The target is a DUF1330 domain-containing protein from Vibrio.

Target sequence: MYLFCRQSVQDYQVWQDFFRVSTVVYEEAGLILKNVWKGESNNVFIIFKVENVKVAKAFIKSPATEKHREKAGVLTNEMHFMEEI

Starting nanobody, numbered sequentially along the chain: QVQLAETGGGLVQPGGARTLSCAASESITRFFVTGWYRQAPGKPRELVAEIYSNGLIYYGDSLKGRFTISRDNAANTVNLQMNNLAPEDTALYYCNAILYRRYGWKDYWGQGTQVTVSS

Predicted structure:
Amino acid sequence: MYLFCRQSVQDYQVWQDFFRVSTVVYEEAGLILKNVWKGESNNVFIIFKVENVKVAKAFIKSPATEKHREKAGVLTNEMHFMEEI
Amino acid sequence: QVQLAETGGGLVQPGGARTLSCAASESITRFFVTGWYRQAPGKPRELVAEIYSNGLIYYGDSLKGRFTISRDNAANTVNLQMNNLAPEDTALYYCNAILYRRYGWKDYWGQGTQVTVSS
Repeated sequence: MYLFCRQSVQDYQVWQDFFRVSTVVYEEAGLILKNVWKGESNNVFIIFKVENVKVAKAFIKSPATEKHREKAGVLTNEMHFMEEI
Repeated sequence: QVQLAETGGGLVQPGGARTLSCAASESITRFFVTGWYRQAPGKPRELVAEIYSNGLIYYGDSLKGRFTISRDNAANTVNLQMNNLAPEDTALYYCNAILYRRYGWKDYWGQGTQVTVSS
């Protein structure tokens, strides 16, 4: 099980700073960071391996997590849970 | 459970300086954010300063550049240096730590340390 995220961000440098802060959260949120890409037009792309689906969904849905994304300048956040075929 | 212990409070003369220290029972580098808040009698609790796990720092609006937050990883403390203290800075000062545990964000508070600026 994997989680794909595409985010549009207001300022890449601000986003990168808060992304680095979030590394202390991922293990507890049932997520293993696999890849991060800087795309065009201030888009970022992130792949996680999902270690625990229930824990990861609780983290994603939390209002406090949304507030932290806003502080990082995330304008849109697209997420897909994916299985390898 | 995370335990936070504040030290450094007391009586200070106007224009004086004081350093508050917050000791944590877990490594402060694993906290998402650690901060200092204050509450004067009859007023809402307000942010003084906060420091994120990556070293980013934010200050509350009312401080006019008189306060400095820092992190001492070796001592496992988050410190607040306060300069040019005035009676308006009289408050109970709290250490706060935020981290994520399995199914939720956790918000831990110390008991607070009183700072009193005599007029």

Every complex described here was modeled, and every binding outcome is a prediction rather than a measurement.

Here was the call for the nanobody mutant Ser53Phe/Tyr100Phe/Trp105Phe: predicted binding was sharply down. In the starting design, our first template, Ser53 hydrogen-bonded to the backbone of the target's Val21, Tyr100 to the backbone of its Phe59, and Trp105 to its Thr65. Phenylalanine can make none of those bonds, which may explain why the mutant had no reliable placement.

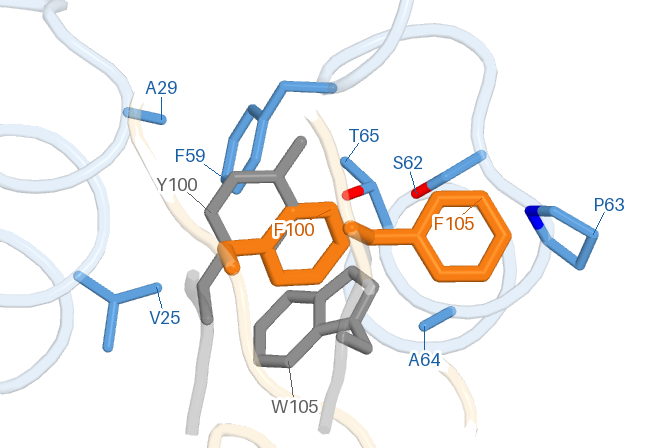
Tyr100Phe and Trp105Phe near the target's Val25, Phe59 and Thr65, with old side chains gray, new ones orange and target residues blue. Dashes in these pictures mark polar contacts in a single prediction; the text counts only contacts that most of the models share.

As a result of Phe32Tyr/Tyr52Arg/Tyr100Trp, much of the predicted affinity was lost. Tyr52 had rested against the target's Phe18 and Val21 and hydrogen-bonded to its Lys71, so arginine plausibly brought an unwelcome positive charge. With no dependable model of the complex, though, we could not separate that from the larger side chains at 32 and 100.

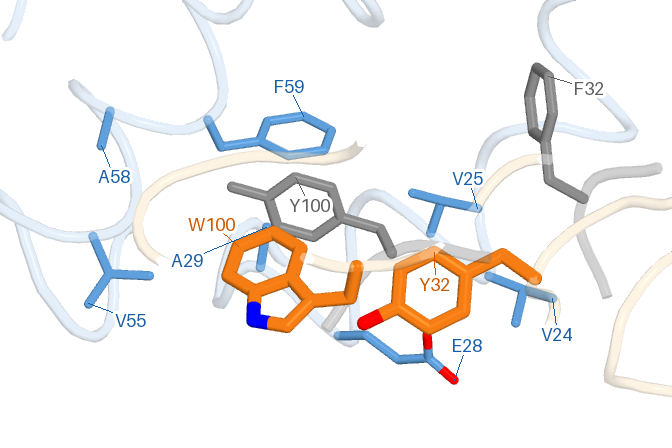
Tyr100Trp and Phe32Tyr near the target's Val25, Glu28 and Phe59.

Versus the template, Tyr52Phe/Asn54Gln/Arg101Pro was predicted to bind far worse. It removed the hydroxyl of Tyr52, lengthened the residue that had bonded to the backbone of the target's Asp17, and put a rigid proline into CDR3. Any of these could have left the binding position as uncertain as it was.

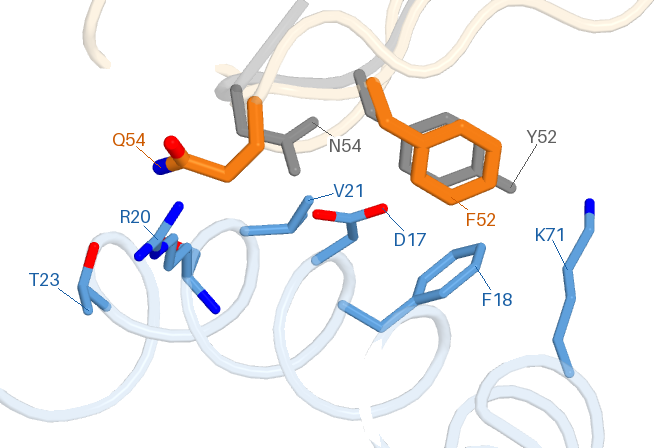
Tyr52Phe and Asn54Gln laid onto the template's pose, near the target's Asp17, Val21 and Lys71.

There was reason to expect that Ile98Gln made binding much stronger. Isoleucine at this CDR3 position had no lasting contact, whereas glutamine hydrogen-bonded to the target's His68. Tyr52 switched its own hydrogen bond from the target's Lys71 to that histidine, and Phe32 reached the target's Ser22, although Ser53 lost its hold. The amide apparently gave the histidine a polar partner that isoleucine could not. This mutant became the template.

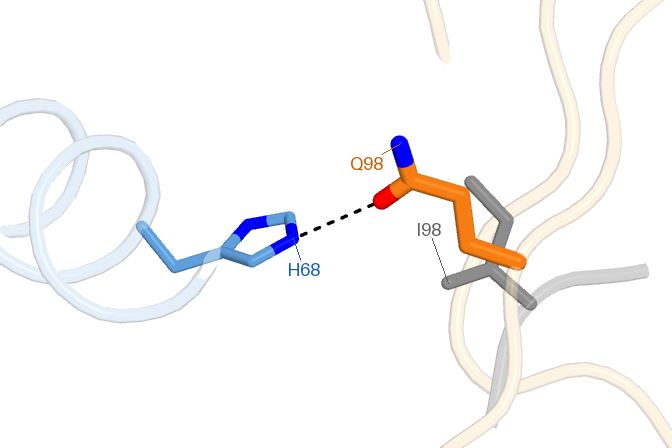
Ile98Gln beside the target's His68.

It seemed that Tyr52Arg/Asn54Phe/Arg102Gly, placed in the new template, was very unfavorable to predicted binding. No settled complex emerged. Arg102 had only grazed the target, so the likelier cost lay in CDR2, where Tyr52 had bridged the target's Phe18, Val21 and His68, and a bulky ring now replaced the small Asn54.

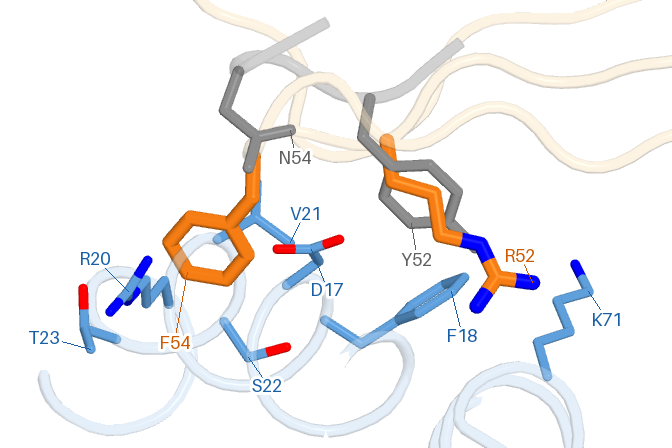
Tyr52Arg and Asn54Phe laid onto the template's pose, near the target's Phe18, Val21 and Lys71.

For Glu50Met/Tyr52Asn/Arg102Gln, the prediction was a steep drop in binding. Glu50 had formed a salt bridge with the target's Lys71, which neutral methionine cannot do, and asparagine offers much less surface than Tyr52 did. The mutant could not be placed with confidence, so both explanations remained inferences.

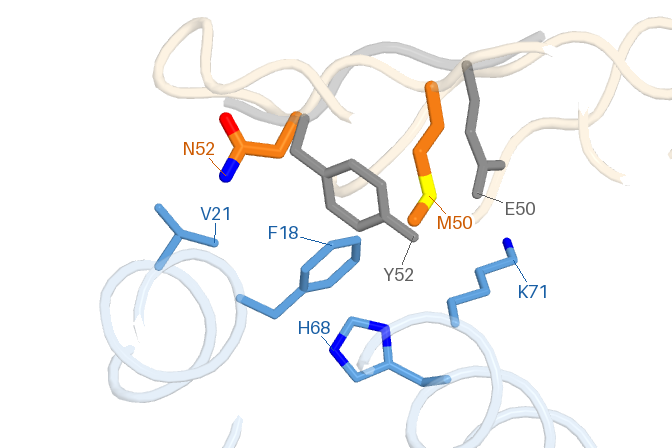
Tyr52Asn and Glu50Met near the target's Phe18, His68 and Lys71.

With Leu56Gln/Tyr58Arg/Arg102His, a large share of the computed affinity was lost. Leu56 and Tyr58 had both touched the target's Phe18, and neither polar replacement did. Arg58 lay against the target's similarly charged Lys71, and Tyr52 let go of the target's His68. Uncovering the phenylalanine probably mattered more than the change at the peripheral position 102.

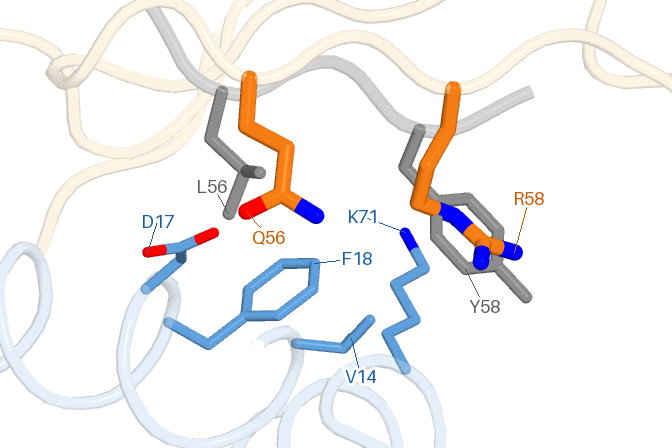
Leu56Gln and Tyr58Arg near the target's Asp17, Phe18 and Lys71.

Compared with the template, Phe32Tyr/Ile57Leu/Gly104Ala was predicted to bind better. In CDR1, Tyr32 kept the old ring's contacts with the target's Val21, Ser22, Val25 and His68, and added a hydrogen bond to that serine. Tyr103 also settled against the target's Val55. Positions 57 and 104 made no steady contact before or after, but could have helped through loop shape. All three substitutions were carried forward.

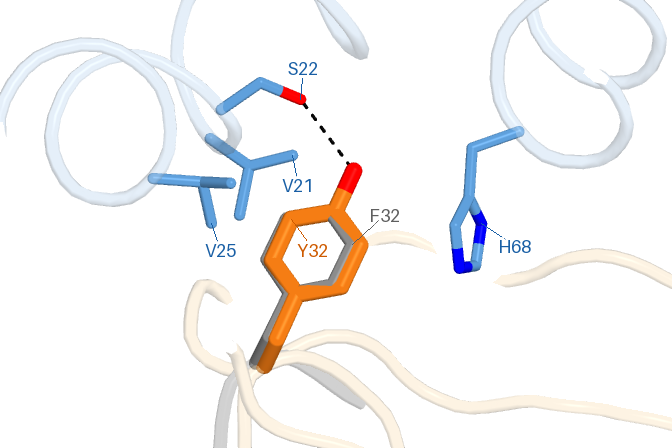
Phe32Tyr among the target's Val21, Ser22, Val25 and His68.

We had reason to expect much weaker binding from Tyr32Phe/Tyr58Phe/Tyr100Arg. The modeling gave no trustworthy arrangement. Phenylalanine at 32 had been workable earlier, which cast more suspicion on the other changes, particularly Arg100: a flexible, charged chain replaced a ring lying across the target's Val25, Glu28, Ala29 and Phe59.

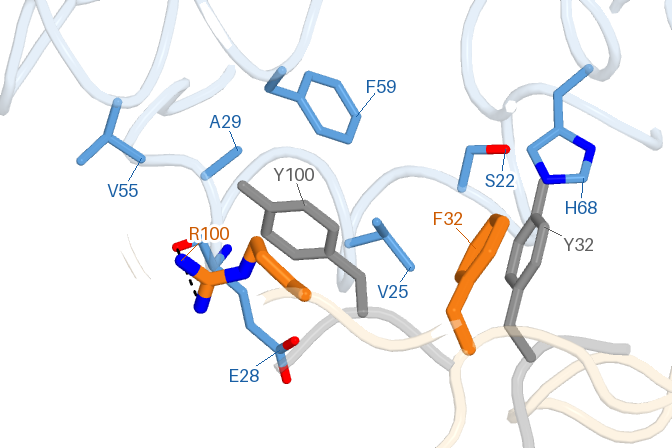
Tyr100Arg and Tyr32Phe near the target's Ser22, Val25 and Phe59.

Placed in the template, Ser53Ile/Arg101Ala/Lys106Tyr appeared favorable to binding in the prediction. Ser53 had merely brushed the target's Val21, while Ile53 nestled against its Val24, a natural hydrophobic pairing. Tyr32 reached that valine too, though it gave up its bond to the target's Ser22. Ala101 and Tyr106 had little or no contact, but the Arg102 backbone now hydrogen-bonded to the target's Glu28, and Tyr103 leaned on the same glutamate. No single substitution could take the credit, and together they formed the new template.

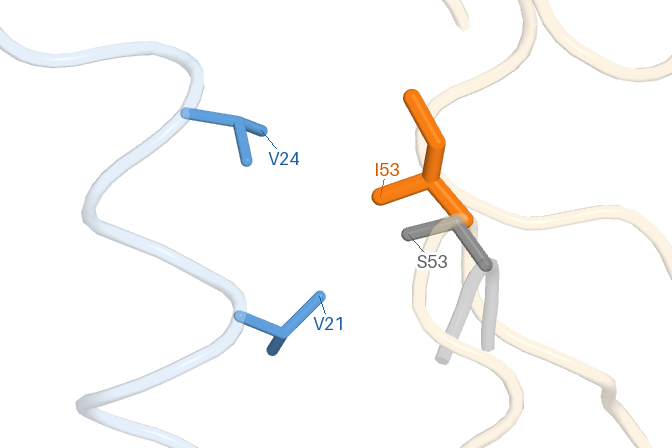
Ser53Ile beside the target's Val21 and Val24.

The call for Tyr58Lys/Ala101Lys/Tyr103Leu was that predicted binding fell a long way. Lys58 still touched the target's Phe18 but left its Lys71, perhaps through repulsion. Leu103 kept the target's Val55 but lost its Glu28, and Lys101 found no steady partner in that glutamate either. The bond from Tyr52 to the target's His68 also disappeared.

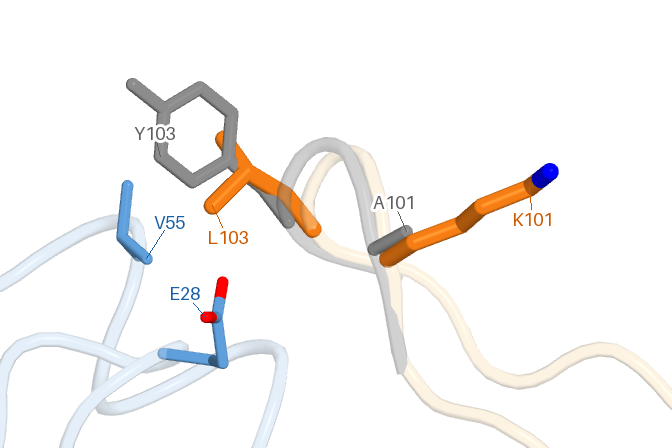
Tyr103Leu and Ala101Lys near the target's Glu28 and Val55.

As a result of Leu56Trp/Tyr58Gln/Gln98Thr, modeled affinity was greatly reduced. Trp56 touched the target's Asp17 and Phe18, just as leucine had, while Gln58 scarcely reached the tyrosine's former partners. Threonine at 98 was apparently too short to bond to the target's His68, and Tyr52 turned back to the target's Lys71, undoing the arrangement that Gln98 had brought.

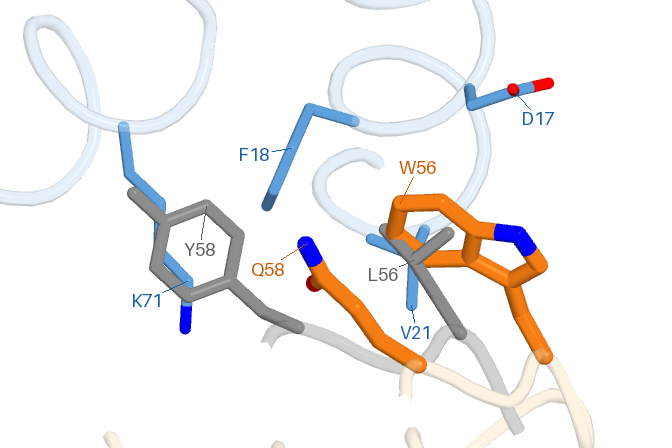
Leu56Trp and Tyr58Gln near the target's Asp17, Phe18 and Lys71.

Against the template, Tyr32Ala/Ile53Leu/Gln98Gly was computed to bind far worse. Alanine removed a ring that had spanned the target's helix from Val21 to Val25, and glycine removed the amide facing its His68. These losses probably outweighed the modest reshaping at 53, although there was no credible complex to inspect.

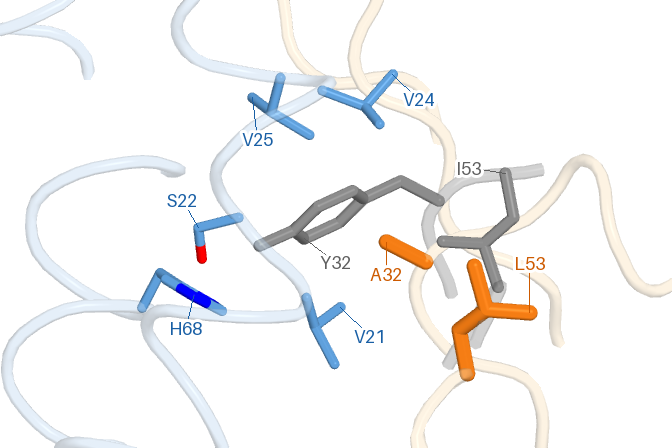
Tyr32Ala and Ile53Leu near the target's Val21, Val24, Val25 and His68.

There were grounds to expect that Asn54Arg/Arg102Lys/Tyr103Ile made binding weaker. Arg54 traded contact with the target's Val21 for hydrogen bonds to its Thr23 and the backbone of its Arg20. Meanwhile, position 102 lost its backbone bond to the target's Glu28, and Ile103 touched only the target's Val55. The new bonds, likely exposed to competing water, seemingly did not make up for this.

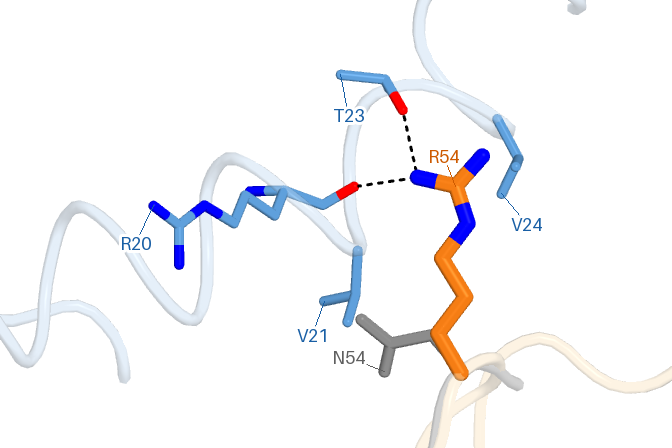
Asn54Arg near the target's Arg20, Val21 and Thr23.

It seemed that Asn54Gln/Tyr58Arg/Tyr100Ile was highly unfavorable to predicted binding. Gln54 stayed against the target's Val21, but Arg58 lost the target's Phe18 and put a positive charge close to its Lys71. Ile100 no longer reached the target's Ala29, and Tyr52 came away from its His68. Repulsion and poorer coverage may both have contributed.

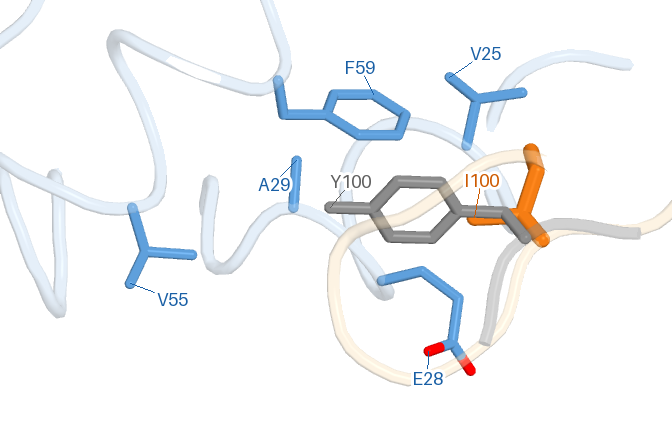
Tyr100Ile near the target's Val25, Glu28, Ala29 and Phe59.

Here was the call for Tyr52Ser: predicted binding was down. Serine still touched the target's Val21, but lost its Phe18 and His68, and the distant CDR3 contacts of Arg102 and Tyr103 with the target's Glu28 went too. This lone substitution showed that Tyr52 mattered in the models, presumably because it supplies both a broad ring and a hydroxyl with long reach.

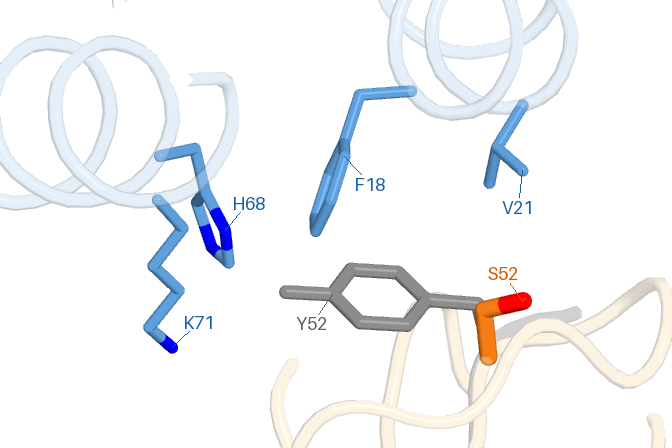
Tyr52Ser near the target's Phe18, Val21, His68 and Lys71.

With Tyr32Arg/Leu56Ala/Tyr58Ala, predicted affinity was lost by a wide margin. The mutant had no convincing placement. A charge now occupied the position facing the target's Val21, Val24 and Val25, and two small alanines replaced side chains that had covered its Phe18, so both hydrophobic patches were probably poorly served.

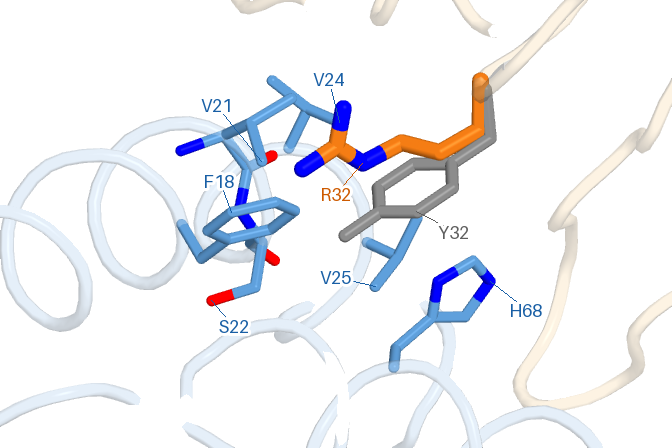
Tyr32Arg laid onto the template's pose, near the target's Val21, Val24, Val25 and His68.

The best design was therefore the template carrying Phe32Tyr/Ser53Ile/Ile57Leu/Ile98Gln/Arg101Ala/Gly104Ala/Lys106Tyr. It had a confidently modeled interface and was predicted to bind far better than the starting nanobody.

Final sequence: QVQLAETGGGLVQPGGARTLSCAASESITRFYVTGWYRQAPGKPRELVAEIYINGLLYYGDSLKGRFTISRDNAANTVNLQMNNLAPEDTALYYCNAQLYARYAWYDYWGQGTQVTVSS

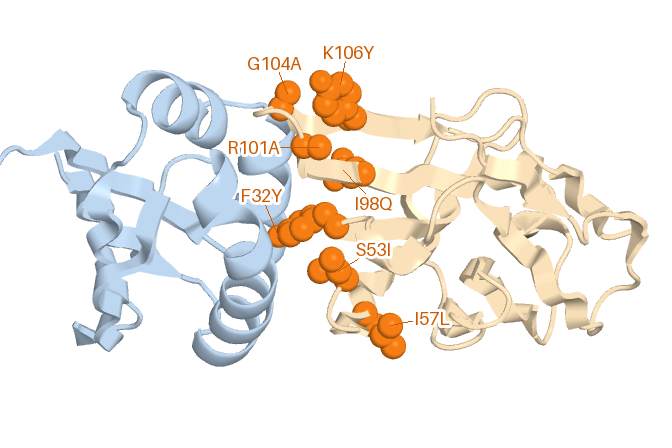
The whole final complex, with the target pale blue, the binder pale orange and side chains that differ from the start shown as orange spheres.

So what did this target want? The predictions favored aromatic and hydrophobic cover for its helices: Tyr32 and Ile53 over its cluster of Val21, Val24 and Val25, Tyr52, Leu56 and Tyr58 around its Phe18, and Tyr100 and Trp105 against its Phe59. They also favored well-placed polar partners: Gln98 and Tyr52 for the target's His68, an acidic Glu50 for its Lys71, Trp105 for its Thr65, and the Arg102 backbone for its Glu28, with Tyr103 alongside. Only Gln98 and Tyr52 were tested by single substitutions, so the case for the rest came from contacts and combined changes.

The predictions went against shrinking the contacting rings, putting positive charge at 52 or 58 near the target's Lys71, and placing polar or charged side chains over its hydrophobic patches. Nor was every hydrogen bond worth chasing: the one from Tyr32 to the target's Ser22 was absent from the best design and returned in several mutants predicted to bind worse.